# A nanobody against a DHH family phosphoesterase

A histidine, set between a run of glycines and a proline, is the landmark of this site on a DHH family phosphoesterase from Bacillaceae. Its ring offers both a flat face and hydrogen-bonding nitrogens. Nearby lie a strand bearing three arginines and a helix with a second histidine.

Target sequence: LAVSVNIAKFKGELLSSLEPRESGLAVFKLPKELLNEYGVSADETHTFVGIAGDIKGIHAWVFFVEEEDVIRVRLRSKGPVINEVAAQFNGGGHPMASGAKVYSWDEADQLIESLDQVCREFEG

Starting nanobody: QVQLVESGGGLVQPGRSLRLSCAASGYTLSLSVVAWYRQAPGKQRELVASIYGRSSINYADSVKGRFTISRDNGKNTVYLQMNSLKPEDTAVYYCNVDAFEYWGQGTQVTVSS

In silico complex, binder last:
Amino acid sequence: LAVSVNIAKFKGELLSSLEPRESGLAVFKLPKELLNEYGVSADETHTFVGIAGDIKGIHAWVFFVEEEDVIRVRLRSKGPVINEVAAQFNGGGHPMASGAKVYSWDEADQLIESLDQVCREFEG
Amino acid sequence: QVQLVESGGGLVQPGRSLRLSCAASGYTLSLSVVAWYRQAPGKQRELVASIYGRSSINYADSVKGRFTISRDNGKNTVYLQMNSLKPEDTAVYYCNVDAFEYWGQGTQVTVSS
Repeated sequence: LAVSVNIAKFKGELLSSLEPRESGLAVFKLPKELLNEYGVSADETHTFVGIAGDIKGIHAWVFFVEEEDVIRVRLRSKGPVINEVAAQFNGGGHPMASGAKVYSWDEADQLIESLDQVCREFEG
Repeated sequence: QVQLVESGGGLVQPGRSLRLSCAASGYTLSLSVVAWYRQAPGKQRELVASIYGRSSINYADSVKGRFTISRDNGKNTVYLQMNSLKPEDTAVYYCNVDAFEYWGQGTQVTVSS
């Protein structure tokens, strides 16, 4: 599918700021202010959640997409099983692709630590 | 707005087959995690099958080898082929997109003599 220029620019911003953890986890925090700056709606972010899939060394990644009263979480993996982490945070799904919901950035950090541990324990 | 419409449910005898469809509008299924869940009376909703990307597919143990999930990207539709149906497969089947973000209304499957 073709993407608009603002989506392309937003993807560029996300990639340019990428700092993968030693575990192979990549974290993308998308607060409302950043989304508004690029004219991207929370729903539109699903079109590029696969952004980190072709990057060597990344085993899993997570999007935190801020909405009015919830932060939507989209989890993706190339190996580590992530849906049990998603289930701990009001979510679930496929072992390689799951969603969750958190209600504060502190809770997001808790999810990140759990996912980081899964990635550290992964032997792939 | 995003809409998911399930179809293909019905009453069938044990051993027969049904094919469920989940058609989406307002959301691109080929870029999403799509899952079938089911809920029998008095039980919790349980994952049946899920598909992500081209061929990343997961099945519950209870349906493995009998059910097949597939996707037609041209029709923005996901299917659940249910073969060798058993009475314990009786449930309302729900289509889910992107891990609980969107749900359909459900379609009833009843397997009974």

Nothing here is measured: the structures and all changes in binding are a model's predictions. Residues are numbered sequentially along each chain, not by an antibody scheme.

At the start, the binder's CDR2 loop gathers around the landmark, target His94. CDR1 reaches target His46, while CDR3 meets target Arg72, Arg74 and Arg76. Each trial is compared with the baseline, the best design so far.

## Trial 1: Position 52

With aspartate in place of Tyr52 in CDR2, computed binding goes down. The tyrosine rests against target Arg76, His94 and Ala97. Losing that broad contact may be the cost, though the variant cannot be placed reliably. The baseline stands.

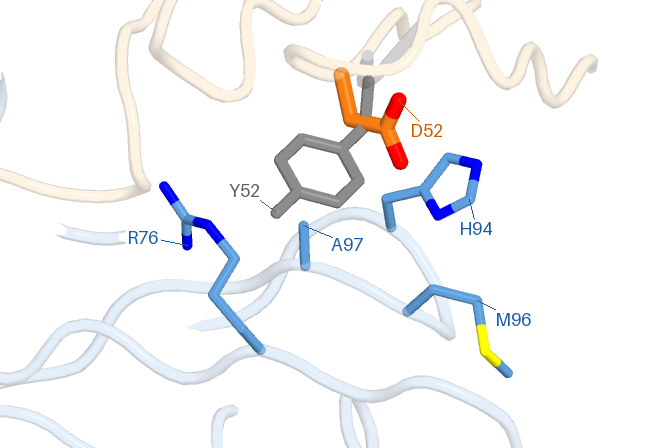
Aspartate (orange) in place of binder Tyr52 (gray), with target Arg76, His94, Met96 and Ala97 (blue). Only one of the repeated predictions is pictured each time, with dashes for its possible hydrogen bonds; only those that persist from model to model count as bonds in the text.

## Trial 2: Positions 52 and 58

Aspartate in place of Tyr52, now with serine in place of Asn58, is expected to give a weaker binder. Both swaps shorten CDR2 side chains that touch the target, the asparagine at target Pro95. No dependable pose emerges, and neither swap is kept.

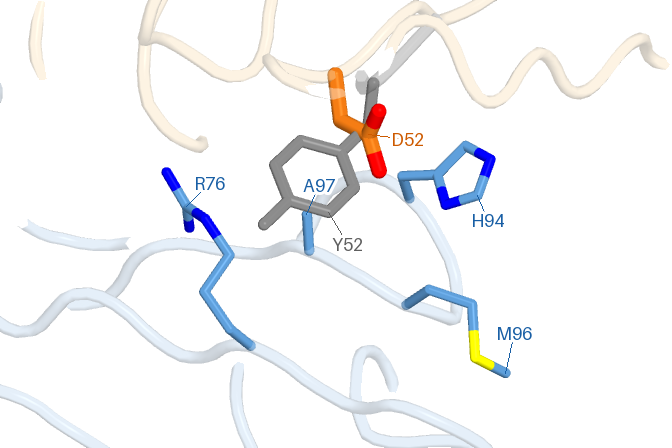
Aspartate in place of binder Tyr52, near target Arg76, His94 and Ala97.

## Trial 3: Positions 50 and 101

Arginine in place of Ser50 and glycine in place of Glu101 send computed binding far down. In the baseline, the CDR2 serine touches target His94, and the CDR3 glutamate forms a salt bridge with target Arg74. Crowding or a lost charge pair could be responsible, but the new pose is uncertain. Both swaps are dropped.

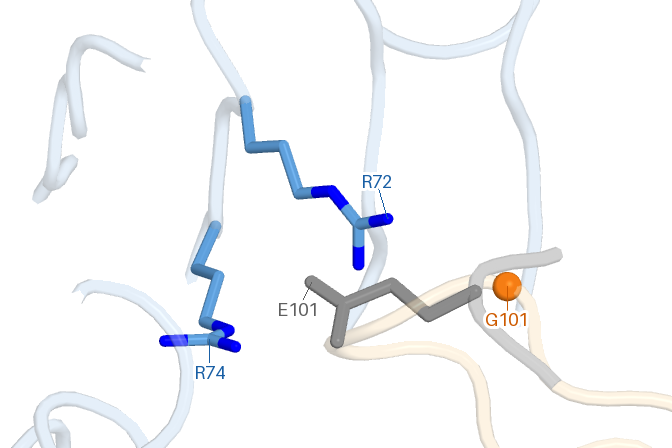
Glycine in place of binder Glu101, overlaid on the earlier pose with target Arg72 and Arg74.

## Trial 4: Positions 100 and 101

With isoleucine in place of Phe100 and tyrosine in place of Glu101, computed binding goes up. The phenylalanine touches target Gly91 and Gly92, whereas the branched isoleucine fits against Gly91, Gly99, Ala100 and Lys101. The tyrosine gives up the glutamate's salt bridge, but lies against target Arg72 and Lys101 and hydrogen-bonds to the backbone of Val73 and Ala100. Binder Asp98 now pairs with target Arg74.

Broader CDR3 packing plausibly outweighs the contacts lost in CDR1 and CDR2. The two swaps enter the baseline together.

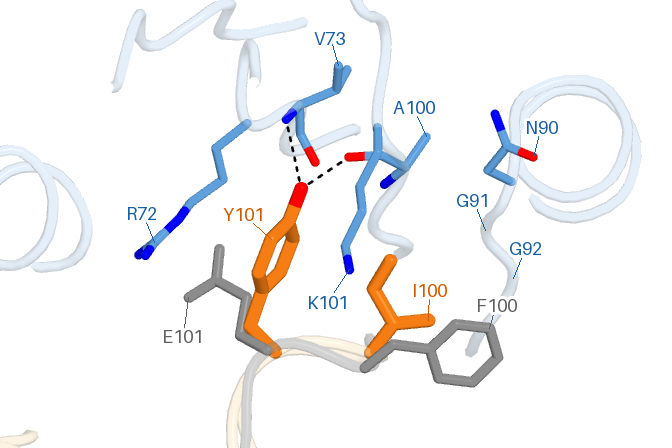
Isoleucine and tyrosine in place of binder Phe100 and Glu101, with target Arg72, Val73, Gly91, Ala100 and Lys101.

## Trial 5: Position 58

Tyrosine in place of Asn58 is expected to make a stronger binder. The asparagine by now only grazes target His94 and Pro95, while the tyrosine settles against Pro95. Aromatic faces pair well with proline rings, which may explain the gain, although polar contacts also shift around the target's arginines. Tyr58 is carried forward.

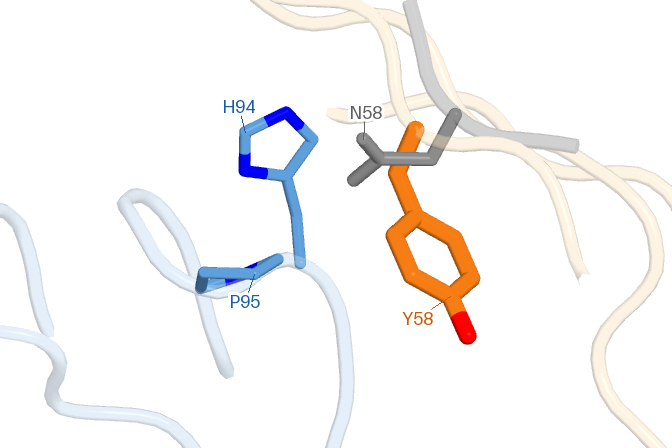
Tyrosine in place of binder Asn58, with target His94 and Pro95.

## Trial 6: Position 98

With glutamate in place of Asp98 in CDR3, computed binding falls sharply. Aspartate bridges target Arg72 and Arg74 and packs against the latter; glutamate bridges Arg74 and Arg76 without that packing. Since the charge is unchanged, the extra methylene probably spoils the fit. Asp98 stays.

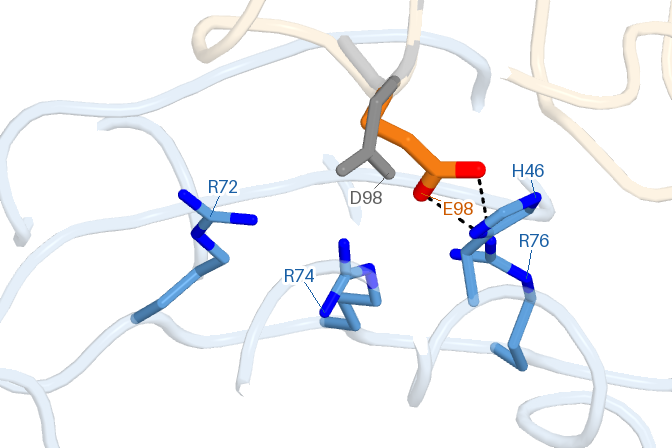
Glutamate in place of binder Asp98, with target Arg72, Arg74 and Arg76.

## Trial 7: Position 101

Alanine in place of Tyr101 is expected to make a much weaker binder. The methyl group holds no lasting contact, so the packing against target Arg72 and Lys101 and the backbone bond to Ala100 disappear. Binder Asp98 and Tyr102 also release target Arg72, suggesting that the ring helps organize its neighbors. Tyr101 is retained.

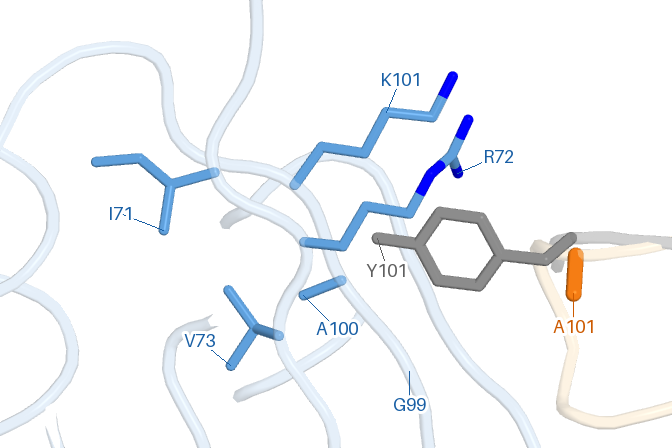
Alanine in place of binder Tyr101, with target Arg72, Ala100 and Lys101.

## Trial 8: Positions 56 and 102

Tyrosine in place of Ser56 and tryptophan in place of Tyr102 bring computed binding down steeply. The serine hydrogen-bonds to target His94, and Tyr102 to target Asp43 and Arg72. Larger rings may disrupt these bonds, but there is no trustworthy pose to show it. The baseline is unchanged.

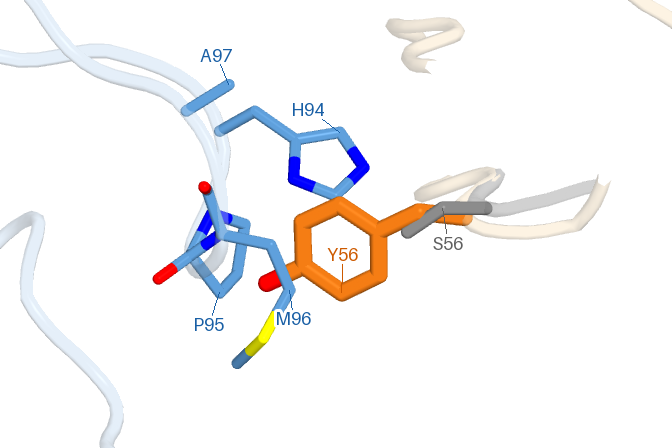
Tyrosine in place of binder Ser56, overlaid on the earlier pose with target His94 and Pro95.

## Trial 9: Positions 27, 99 and 101

Histidine in place of Tyr27, proline in place of Ala99 and glycine in place of Tyr101 are expected to give a far weaker binder. The original residues touch target His46, Ser98 and Arg72, respectively, among others. The variant's placement is unresolved. Losing Tyr101 could suffice, given trial 7, though the other swaps may contribute. None is kept.

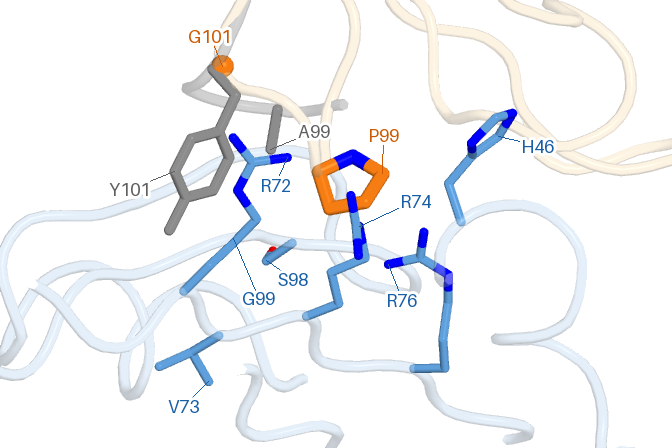
Proline and glycine in place of binder Ala99 and Tyr101, overlaid on the earlier pose with target Arg72, Arg74 and Ser98.

## Trial 10: Positions 27, 31 and 51

With asparagine in place of Tyr27, lysine in place of Leu31 and threonine in place of Ile51, computed binding goes down. Asn27 scarcely reaches target His46 and lacks the hydrogen bond to Arg74, while Lys31 loses the leucine's contact with target Thr47. Position 51 remains peripheral. A looser CDR1 grip on the helix is a likely cause, and the swaps are discarded.

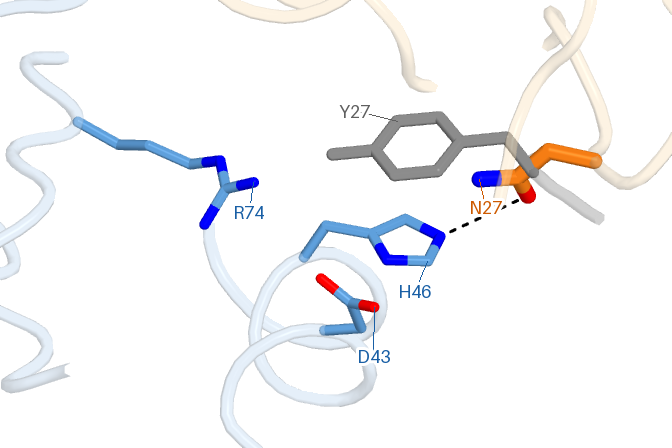
Asparagine in place of binder Tyr27, with target Asp43, His46 and Arg74.

## Trial 11: Positions 28 and 52

Tyrosine in place of Thr28, together with aspartate in place of Tyr52, is expected to give a stronger binder. Where threonine only brushes target His46, Tyr28 lies against target Leu1, His46 and Thr47 and adds a backbone hydrogen bond to His46. Asp52 trades contact with target Arg76 and Ala97 for His94. Binder Arg54 now reaches target Lys78, and binder Asp98 pairs with target Arg76.

Both swaps join the baseline. The same aspartate is unfavorable in trial 1, so either Tyr28 outweighs its cost or the altered interface now suits it.

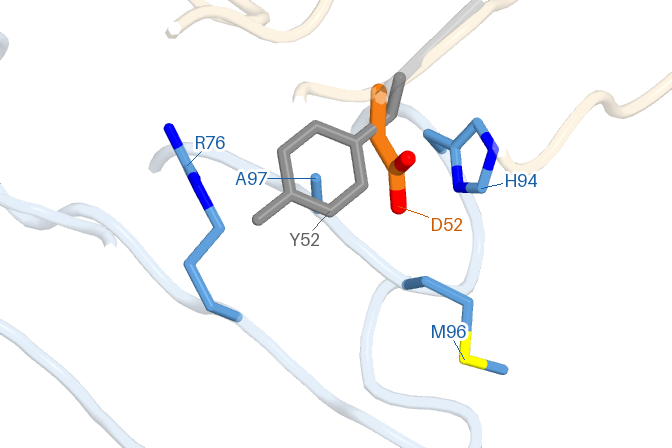
Aspartate in place of binder Tyr52, beside target Arg76, His94, Met96 and Ala97.

## Trial 12: Positions 56, 57 and 101

With valine in place of Ser56, glutamine in place of Ile57 and threonine in place of Tyr101, computed binding drops heavily. No reliable pose is found. Threonine keeps a hydroxyl but probably lacks the reach to replace tyrosine against target Arg72 and Lys101, and valine may disturb the bond to target His94. The baseline holds.

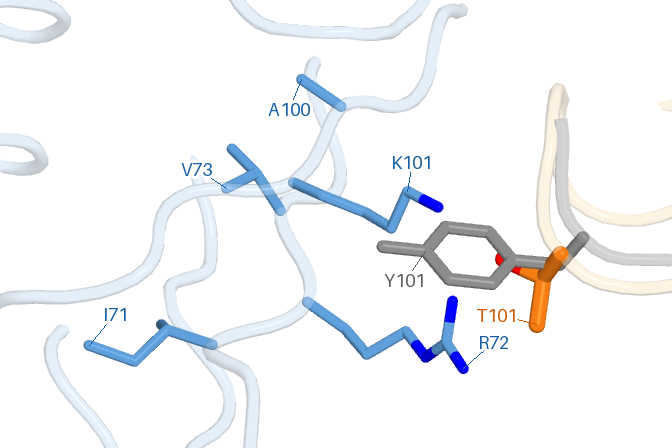
Threonine in place of binder Tyr101, with target Arg72, Val73, Ala100 and Lys101.

## Trial 13: Positions 29, 32 and 57

Glycine in place of Leu29, aspartate in place of Ser32 and histidine in place of Ile57 raise computed binding. Ser32 merely skims target His46, whereas Asp32 forms a salt bridge with target Arg76. Positions 29 and 57 make little or no contact before or after. Binder Tyr27 moves its hydrogen bond from target Arg74 to His46.

The new charge pair is the most evident explanation, but it is not tested alone. All three swaps are carried forward.

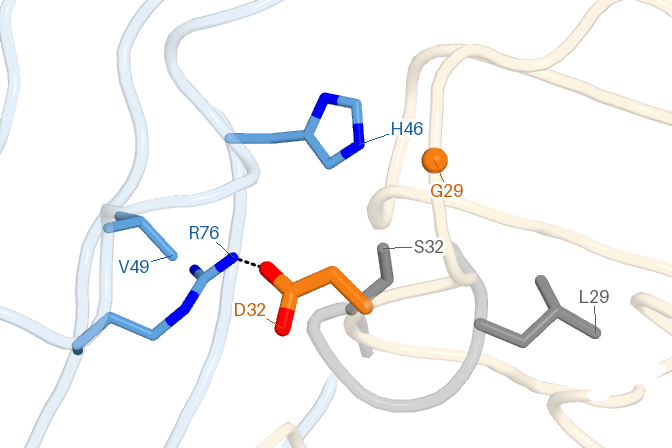
Aspartate and glycine in place of binder Ser32 and Leu29, with target His46, Val49 and Arg76.

## Trial 14: Positions 52 and 100

Tyrosine in place of Asp52 and serine in place of Ile100 are expected to make a much weaker binder. Serine exchanges the isoleucine's broad packing for a hydrogen bond to the backbone of target Gly92. The tyrosine returns to target Arg76, while binder Asp32 loses its salt bridge there, perhaps through competition. Either swap could be costly, and neither is kept.

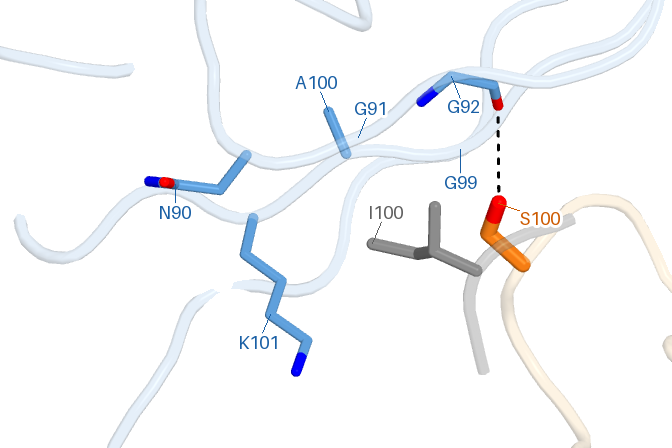
Serine in place of binder Ile100, with target Gly91, Gly92, Gly99, Ala100 and Lys101.

## Trial 15: Positions 50 and 56

With alanine in place of Ser50 and glycine in place of Ser56, computed binding goes down. Alanine preserves contact with target His94, but glycine loses the backbone hydrogen bond to it. Glycine's flexibility may loosen this part of CDR2. Both serines stay.

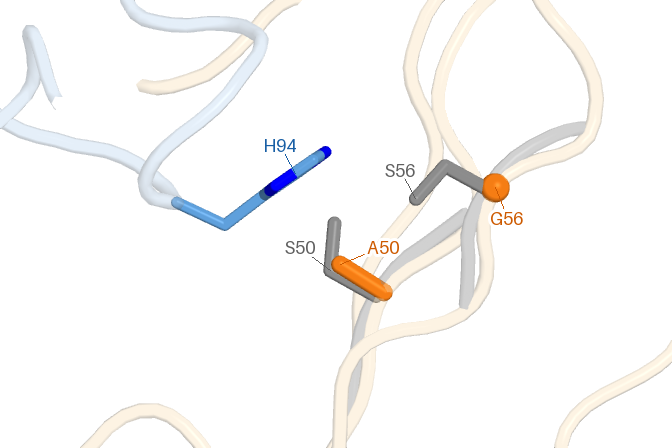
Alanine and glycine in place of binder Ser50 and Ser56, with target His94.

## Trial 16: Positions 57 and 58

Glutamine in place of His57 and isoleucine in place of Tyr58 leave computed binding about level. Position 57 remains marginal, and isoleucine covers target His94 and Pro95 as the tyrosine now does. Nonpolar bulk may therefore matter more than aromaticity here. The baseline is retained.

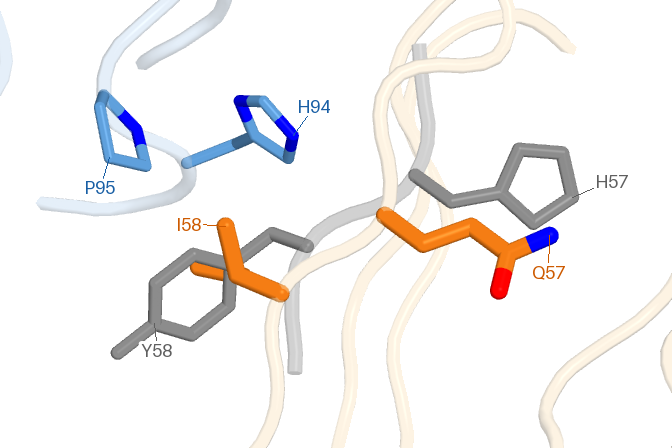
Isoleucine and glutamine in place of binder Tyr58 and His57, with target His94 and Pro95.

## Trial 17: Positions 33 and 58

Asparagine in place of Val33 and threonine in place of Tyr58 are expected to give a far weaker binder. The valine touches target Ala97, and the tyrosine target His94 and Pro95. Small polar replacements probably suit these surfaces poorly, though the pose is too uncertain to tell. Both are dropped.

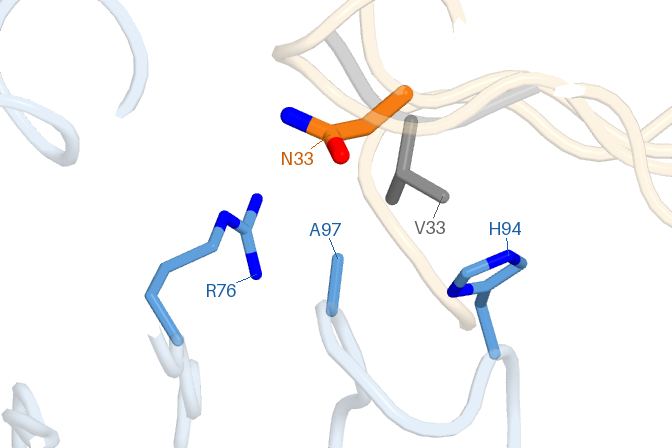
Asparagine in place of binder Val33, with target Arg76, His94 and Ala97.

## Trial 18: Positions 54 and 102

With tyrosine in place of Arg54 and glutamine in place of Tyr102, computed binding goes far down. Arg54 bonds to the backbone of target Gly53 and lies against Lys78, while binder Tyr102 bonds to target Arg72. Without a credible pose, the cause remains open. Neither swap is adopted.

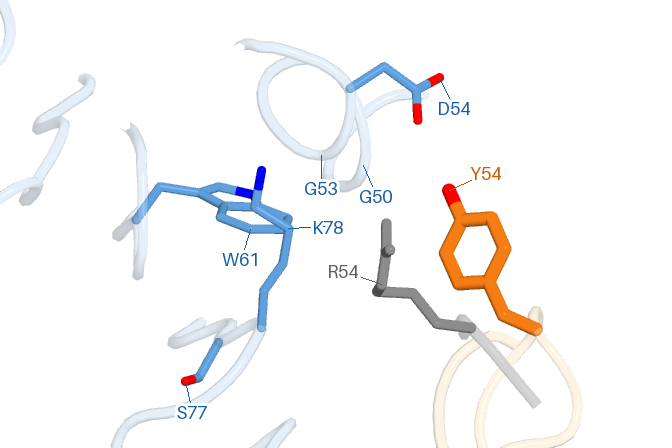
Tyrosine in place of binder Arg54, overlaid on the earlier pose with target Gly53, Asp54 and Lys78.

## Trial 19: Position 52

Methionine in place of Asp52 is expected to make a much weaker binder. It keeps contact with target His94 and adds Met96 and Ala97, while binder Arg54 loses target Lys78. The extent of packing does not explain the result; a short acid may better suit this basic neighborhood in the present baseline. Asp52 stays.

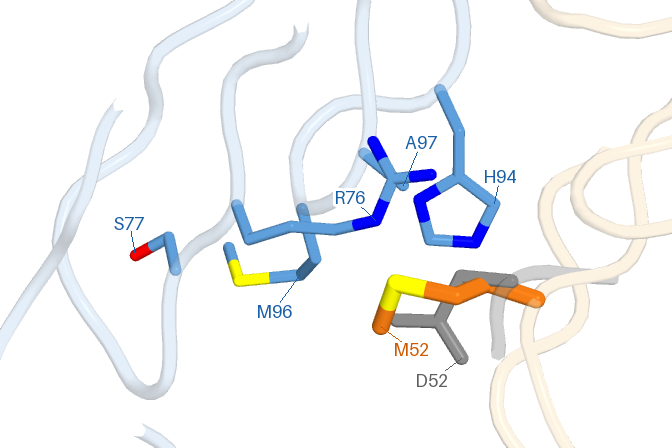
Methionine in place of binder Asp52, with target Arg76, His94, Met96 and Ala97.

## What this target wants from a binder

The best design comes from trial 13. It is predicted to bind far more strongly than the start, with a confidently modelled interface.

Final nanobody: QVQLVESGGGLVQPGRSLRLSCAASGYYGSLDVVAWYRQAPGKQRELVASIDGRSSHYYADSVKGRFTISRDNGKNTVYLQMNSLKPEDTAVYYCNVDAIYYWGQGTQVTVSS

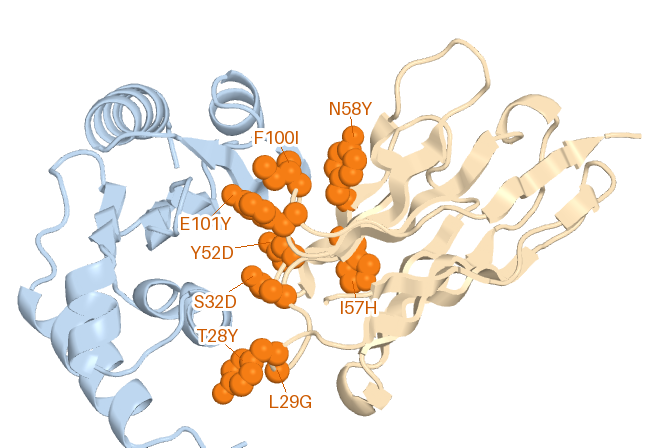
The final complex, with the target pale blue, the binder pale orange and side chains that differ from the start as orange spheres.

In CDR3, the predictions favor aspartate at 98 against target Arg74, and tyrosine at 101, with its ring against target Arg72 and Lys101 and hydrogen bonds to the nearby backbone. Single swaps support both. Combined swaps also point to nonpolar isoleucine at 100 against the target's glycines, and to keeping tyrosine at 102.

In CDR1, they favor tyrosines at 27 and 28 around target His46, an acid at 32 for target Arg76, and valine at 33, all on the evidence of combined swaps. In CDR2, they favor small serines at 50 and 56 beside target His94, arginine at 54, and a substantial packing side chain at 58 over target Pro95. Position 52 depends on context: tyrosine beats aspartate at the start, yet aspartate far outperforms methionine in the final setting.

The predictions argue against lengthening the acid at 98, removing the ring at 101, or replacing packing residues with small polar ones. Added contact alone does not ensure stronger computed binding, and a swap that fails on one baseline can belong in a better design on another.